Mutating a minibinder against the transcription factor NusG

The target is the transcription termination/antitermination protein NusG from Myxococcia.

Target sequence: MQTGGSASGWIERPEPAWYAVHTRSRHERRAREELQGVGLEVFLPEIWAWSRRRDRRRKYLKALFPGYLFVRTPLLAGSRLSILQARSVVGLVGVGYRPVPVPEQQVESVRLLVEGAPDAGPHPLVGRGSRVQVVDGPLAGVVGVVVEMPRGGRKIVVEVDLLGRAVAATLGAAQVAPFLG

Starting binder sequence: MSEERASRIFKRVFDELIELIALLRAAGDDEELRRELYRRARRMFDRGIREVERAAREEARRQ

The two are predicted to dock like this:
Amino acid sequence: MQTGGSASGWIERPEPAWYAVHTRSRHERRAREELQGVGLEVFLPEIWAWSRRRDRRRKYLKALFPGYLFVRTPLLAGSRLSILQARSVVGLVGVGYRPVPVPEQQVESVRLLVEGAPDAGPHPLVGRGSRVQVVDGPLAGVVGVVVEMPRGGRKIVVEVDLLGRAVAATLGAAQVAPFLG
Amino acid sequence: MSEERASRIFKRVFDELIELIALLRAAGDDEELRRELYRRARRMFDRGIREVERAAREEARRQ
């Protein structure tokens, strides 16, 4: 373990961690390509948005956080330099030479929300019309009613109340359990 | 350990963001709700980044 306060002010962290990377405006996908090209594990969260032209058939993916993406890497001189040498990268989120890690669980939760849950089938007692509680993921604790169980068994559609609206949320089937409450 | 404090702020910011992103996913094809939730998530993230950097800077000064 390194003691802080070295002459360089640089701190090594050999354990891989997630770091937020500030990219040039509208260069998020290029930054992803550049960073993946040097062997880094990159997560660029994207979400569907409607095109400006009001064509309801024109959805596109855009960066959830414009100007940012995340890399998972040990924080070593070589890896830090590789990130900062990418043409589309402005810097790492942090102060000077000390990037701030993003806790891994939080990054993984965002990934699951934008990319979907891991593969597992539904609980044996859960069917259409069942009351369920979300037991894993960002909606943990929320109670809803199963309205659809798509083929393949990996997803489940649950109606929940969000911000005063009844909405159908698509969750991983393993993210819910029967609720008797 | 200044790094730990800034990282805890990141955790809190992400916990709040995760709720907004979940709402955004659940909004489905409701374009107006999605747009509002997206704007809110962006603003929250941007403020969170500034808060993390401020905390990290304050700890660096204390040495």

All structures and outcomes here are computed, not measured, and real binding may differ.

The first candidate changes the binder by Arg25→Ile + Arg39→Asp, and it ranks higher than the starting design. Arg25, in the first helix, lay against the target's Leu113 and hydrogen bonded to its backbone, whereas Ile25 only grazes that residue. Position 39, in the second helix, has no lasting contact in either form. A nonpolar side chain may suit the neighbourhood of Leu113, but the contacts do not explain the gain. This candidate becomes the parent, the design on which further mutations are made.

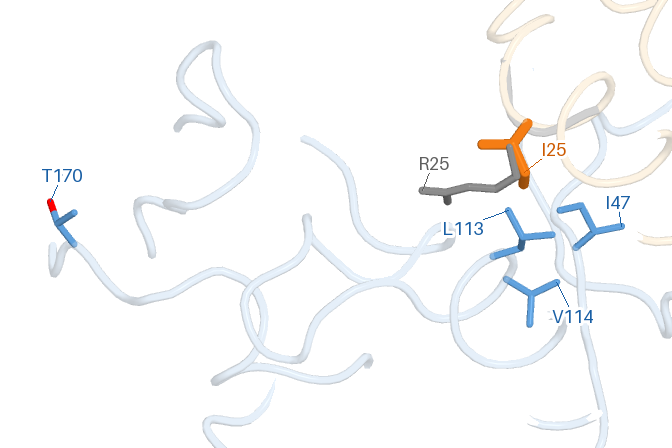
Arg25→Ile near the target's Leu113 and Val114, with the old side chain gray, the new one orange and target residues blue. Only one of the repeated predictions is pictured each time, with dashes for its possible hydrogen bonds; the discussion ignores those that don't recur across predictions.

With Phe14→Met + Asp46→Asn, predicted affinity is about the same. Phe14, in the first helix, rests against the target's Phe70, Val102, Gln106 and Val110, and the slimmer methionine keeps only Gln106. Position 46 just brushes the target's Tyr68 either way. New contacts elsewhere, such as binder Phe10 with target Ala20, may offset the loss. The parent stays.

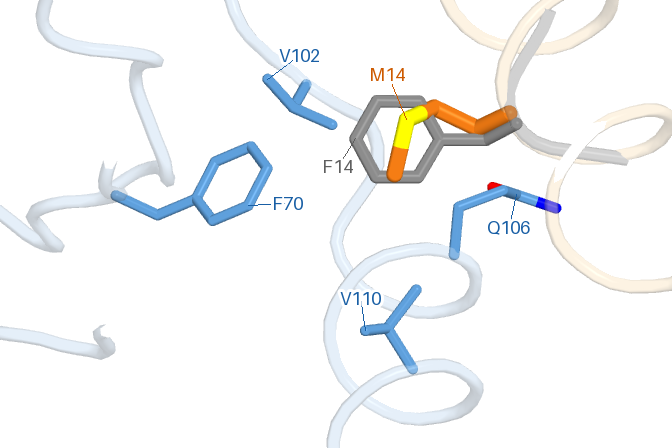
Phe14→Met beside the target's Phe70, Val102, Gln106 and Val110, with the old binder overlaid on the new pose.

Glu3→Phe + Ala41→Ile ranks higher than the parent. Neither old residue holds a steady contact there. Phe3, in the opening loop, now lies against the target's Val95, Arg98, Pro99 and Val100, while Ile41, in the second helix, reaches the target's Leu64 and Phe65. Both cover largely nonpolar loop surface, shielding it from water, which probably accounts for the gain, although their shares cannot be separated. Both are carried forward into the new parent.

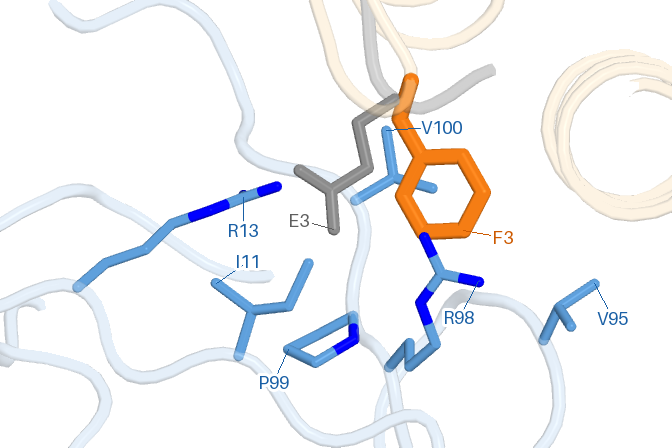
Glu3→Phe with the target's Val95, Arg98, Pro99 and Val100.

Ser2→Glu + Asp15→Asn leaves the ranking essentially unchanged. Binder Ser2 hydrogen bonds to the target's Arg98, and glutamate forms no stable replacement despite its complementary charge. Asn15 keeps the hydrogen bond that Asp15 makes to the target's Gln106, so that bond does not seem to need a charge. Neither mutation is kept.

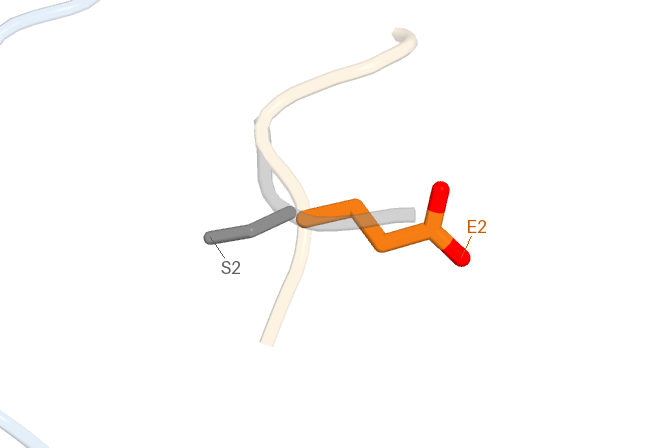
Ser2→Glu, with the old binder overlaid on the new pose and no target residue near enough to draw.

For Ile21→Tyr + Glu31→Trp, predicted affinity is far lower. Ile21, in the first helix, fits among the target's Leu64, Val110 and Leu113, but tyrosine retains only Leu113. Trp31 gives up the glutamate's contact with target Trp50 and its salt bridge to Arg57, meeting Ala120, Gly121 and Pro122 instead. Binder Leu24, Ile25 and Arg34 also lose contacts, which suggests that the bulky rings disturb this whole end of the interface. The pair is discarded.

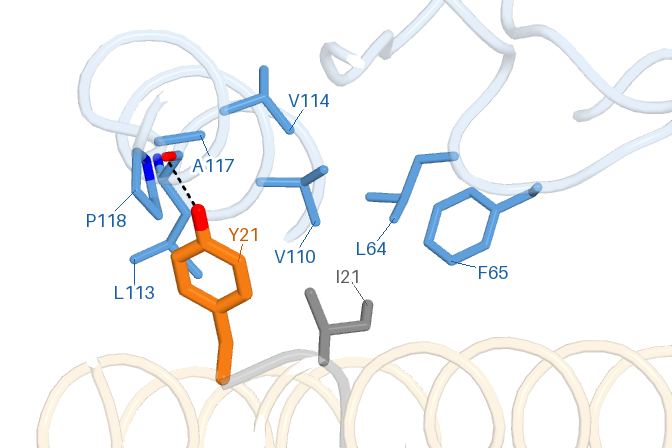
Ile21→Tyr among the target's Leu64, Phe65, Val110 and Leu113.

Phe10→Leu + Leu24→Asp ranks far lower than the parent, and no reliable binding arrangement emerges. In the parent's first helix, Phe10 covers the target's Val93, Val100 and Val102, and Leu24 leans on the target's Ile47. Leucine offers less surface than the ring, and aspartate brings a charge to a nonpolar contact. Either could be responsible, and both are dropped.

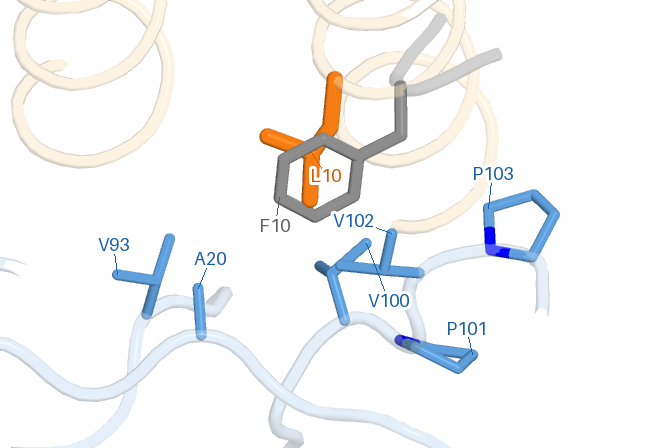
Phe10→Leu near the target's Val93, Val100 and Val102.

Asp30→Ser + Arg35→Glu makes little difference to predicted affinity. Position 30, in the loop between the binder's helices, has no persistent contact before or after. Arg35 has none either, and Glu35 merely skims the target's Arg52. These positions seem too peripheral for their charges to matter much, and the parent is retained.

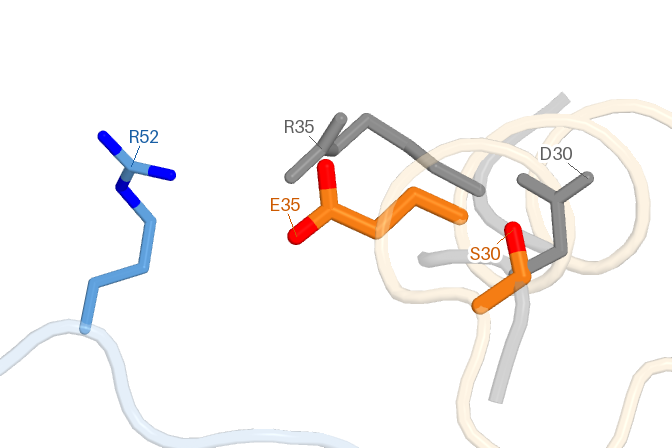
Asp30→Ser + Arg35→Glu, shown with the target's Arg52.

Glu31→Val + Phe45→Trp ranks about level with the parent. Val31 loses the contacts with the target's Trp50 and Arg57, so these appear dispensable. That hints that the earlier drop came from Tyr21 or the bulk of Trp31, more than from the missing salt bridge. In the second helix, Trp45 meets the same target rings as Phe45 does: Phe65, Tyr68 and Phe70. This aromatic cluster seems to have room for a larger ring, but the candidate is not adopted.

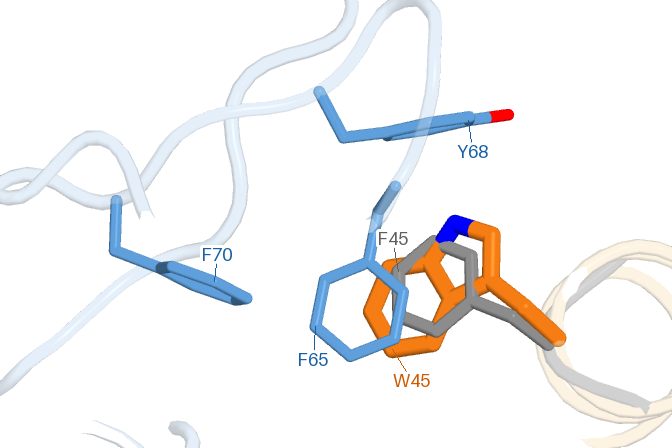
Phe45→Trp against the target's Phe65, Tyr68 and Phe70, with the old binder overlaid on the new pose.

After Arg42→Asn + Glu53→Lys, predicted affinity hardly moves. Both sit in the second helix, where Asn42 still touches the target's Pro66 and Lys53 still touches its Val93. These contacts survive a removed and a reversed charge, so they probably depend on neither. The parent is unchanged.

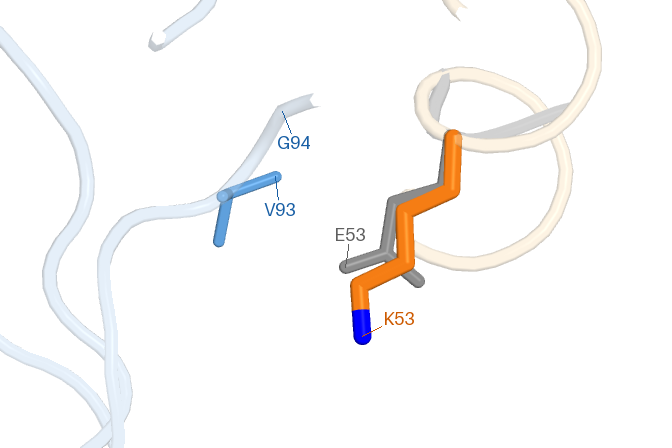
Glu53→Lys beside the target's Val93 and Gly94, with the old binder overlaid on the new pose.

Asp46→Met + Ala56→Leu ranks lower than the parent. Met46 settles onto the target's Tyr68, which aspartate only brushed. Leu56, late in the second helix, extends the alanine's contact with target Val95 to Gly94 and Val100. Yet the binder's first helix and opening loop rearrange: Ser7 loses its hydrogen bond to the backbone of target Pro101, Phe3 leaves Arg98, and Phe10 trades Val93 for Pro101 and Pro103. The added bulk may displace better contacts than it makes, and it is not carried forward.

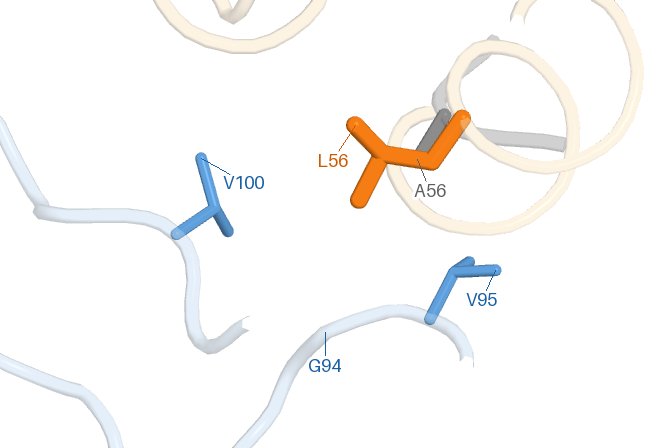
Ala56→Leu with the target's Gly94, Val95 and Val100, with the old binder overlaid on the new pose.

Predicted affinity is much lower for Ala6→Trp + Phe45→Leu, whose placement on the target is uncertain. Ala6, early in the first helix, sits against the target's Val100, where tryptophan may not fit. Leu45 removes the ring that faces the target's aromatic cluster. This candidate cannot tell the two effects apart, and the parent stands.

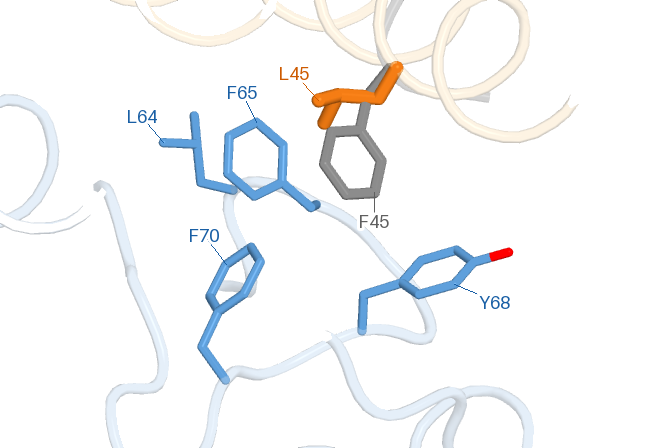
Phe45→Leu near the target's Phe65, Tyr68 and Phe70, with the variant overlaid on the parent's pose.

Phe14→Tyr + Ile25→Ala ranks far below the parent and yields no dependable pose. The parent's Phe14 is enclosed by the target's Phe70, Val102, Gln106, Val107 and Val110. Since methionine was tolerated here, any trouble at this position would more likely come from burying tyrosine's hydroxyl than from a strict need for phenylalanine. Ala25 also shortens a side chain that, in this parent, rests on the target's Leu113 and Ala117. Neither change is retained.

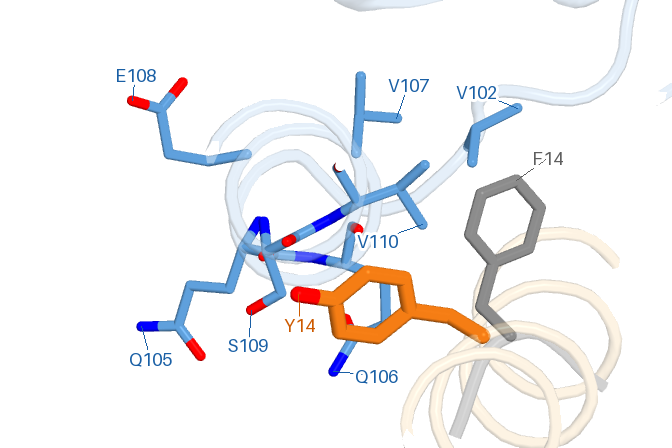
Phe14→Tyr near the target's Val102, Gln106, Val107 and Val110, with the variant overlaid on the parent's pose.

With Lys11→Gln + Phe45→Ile, predicted affinity is far lower, and the binder cannot be placed with confidence. Lys11 lies along the target's Gln106, and glutamine is a fairly mild substitute. Ile45 puts a short, branched side chain where a flat ring meets the target's Phe65, Tyr68 and Phe70. That makes it the likelier cause, though it is not tested alone. The parent remains.

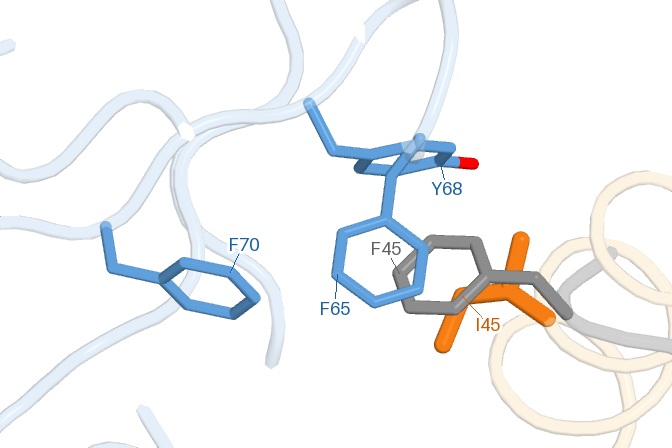
Phe45→Ile near the target's Phe65, Tyr68 and Phe70.

Phe10→Asp + Gln63→Met ranks much lower. Asp10 abandons the target's Val93, Val100 and Val102, the binder shifts, and its Phe3 comes away from the target's Arg98, Pro99 and Val100. Position 63, the binder's last residue, has no steady contact in either form. The loss therefore probably comes from offering a small, charged group to a valine patch. The candidate is set aside.

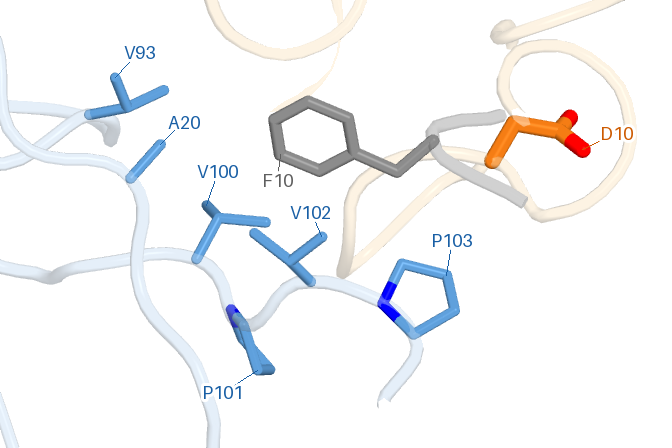
Phe10→Asp near the target's Val93, Val100 and Val102.

Phe45→Leu + Gln63→Trp gives far lower predicted affinity than the parent. Leu45 still touches the target's Phe65 and Tyr68 but falls short of Phe70, and binder Ile41 loses target Leu64. Trp63, like the glutamine before it, stays clear of lasting contact. This points more directly to position 45, where being nonpolar is apparently not enough. Both mutations are left behind.

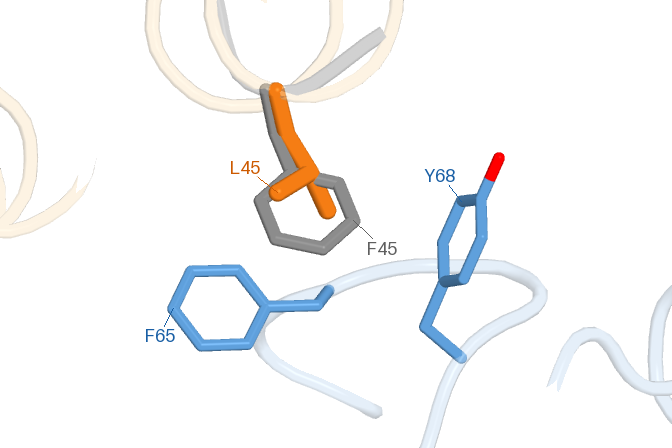
Phe45→Leu with the target's Phe65 and Tyr68, with the old binder overlaid on the new pose.

Arg34→Ser + Tyr38→Glu ranks about the same as the parent. In the second helix, Arg34 touches the target's Trp48 and hydrogen bonds to its backbone. Tyr38 spans the target's Ile47, Lys62, Leu64 and Pro66 and bonds to the backbone of Ala63. Their replacements make only glancing contacts, Ser34 with Trp50 and Glu38 with Ile47, Ala49 and Lys62. The contacts do not explain why so much can be lost at so little cost. The parent is kept.

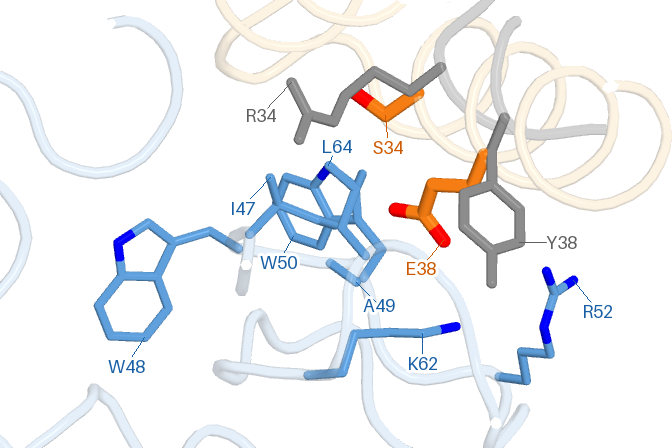
Arg34→Ser + Tyr38→Glu near the target's Ile47, Trp48, Trp50 and Lys62.

For Arg34→Tyr + Phe45→Val, the ranking is far lower. Tyr34 exchanges the target's Trp48 for Ala49, while Val45 keeps the target's Phe65 and Tyr68 but misses Phe70. The pose shifts, and binder Ile41 loses target Phe65. Because Arg34 has just proved replaceable, the missing ring at 45 is the stronger suspect. Neither mutation is adopted.

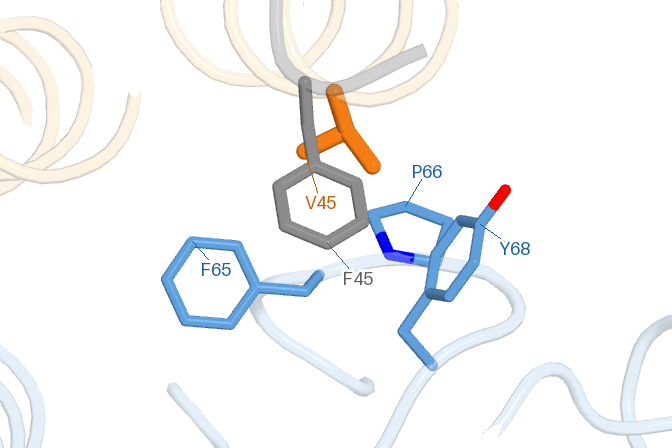
Phe45→Val with the target's Phe65, Pro66 and Tyr68, with the old binder overlaid on the new pose.

Phe10→Trp + Arg34→Ser leaves predicted affinity roughly where it was. Trp10 preserves the contacts with the target's Val93, Val100 and Val102 and adds Ala20 and Pro103, while Ser34 lets go of the target's Trp48. Set beside the leucine and aspartate candidates, this suggests that position 10 favors a large ring, with no evident benefit from exceeding phenylalanine. The parent stays.

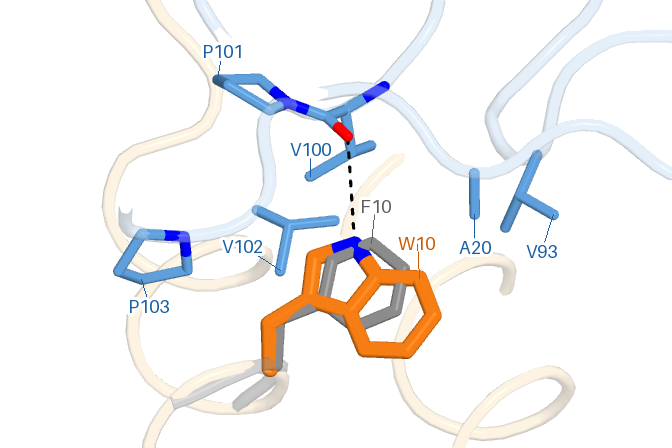
Phe10→Trp with the target's Ala20, Val93, Val100, Val102 and Pro103.

The best design overall is that parent, carrying Glu3→Phe + Arg25→Ile + Arg39→Asp + Ala41→Ile. It ranks higher than the starting binder, and its interface is predicted with confidence.

Final binder sequence: MSFERASRIFKRVFDELIELIALLIAAGDDEELRRELYDRIRRMFDRGIREVERAAREEARRQ

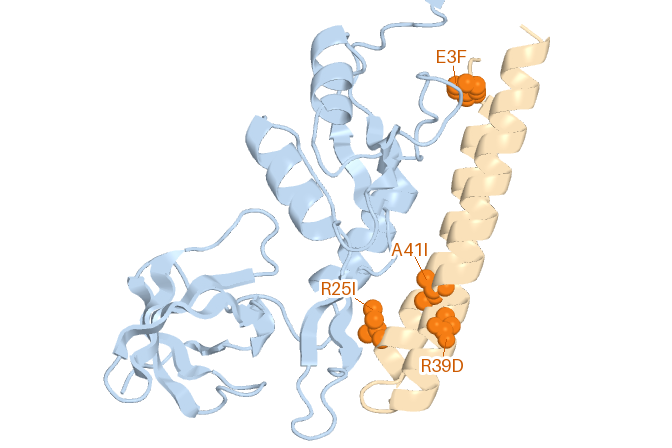
The final complex, with the target pale blue, the binder pale orange and the side chains that differ from the start as orange spheres.

The predictions favor a binder that covers NusG's nonpolar surface with well-fitted side chains. The clearest preference is for an aromatic ring, phenylalanine or tryptophan, at binder position 45, facing the target's Phe65, Tyr68 and Phe70. Position 10 appears to want the same against the target's Val93, Val100 and Val102. Phenylalanine or methionine suits position 14, and isoleucines at 21 and 25 suit the target helix around Val110 and Leu113. Phe3 over the target's Val95 to Val100 loop and Ile41 on its Leu64 and Phe65 are favored as a pair. Binder positions 2, 15, 30, 31, 34, 35, 38, 42 and 53 accept at least some changes, including the loss of hydrogen bonds or a salt bridge.

The predictions argue against leucine, isoleucine or valine at 45 and against aspartate at 10. Less certainly, since each came with another plausible cause, they discourage leucine at 10, aspartate at 24, tyrosine at 14 or 21, alanine at 25, and extra bulk at 6, 31, 46 or 56. Added size seems to help where it reaches uncovered nonpolar surface without disturbing the contacts already in place.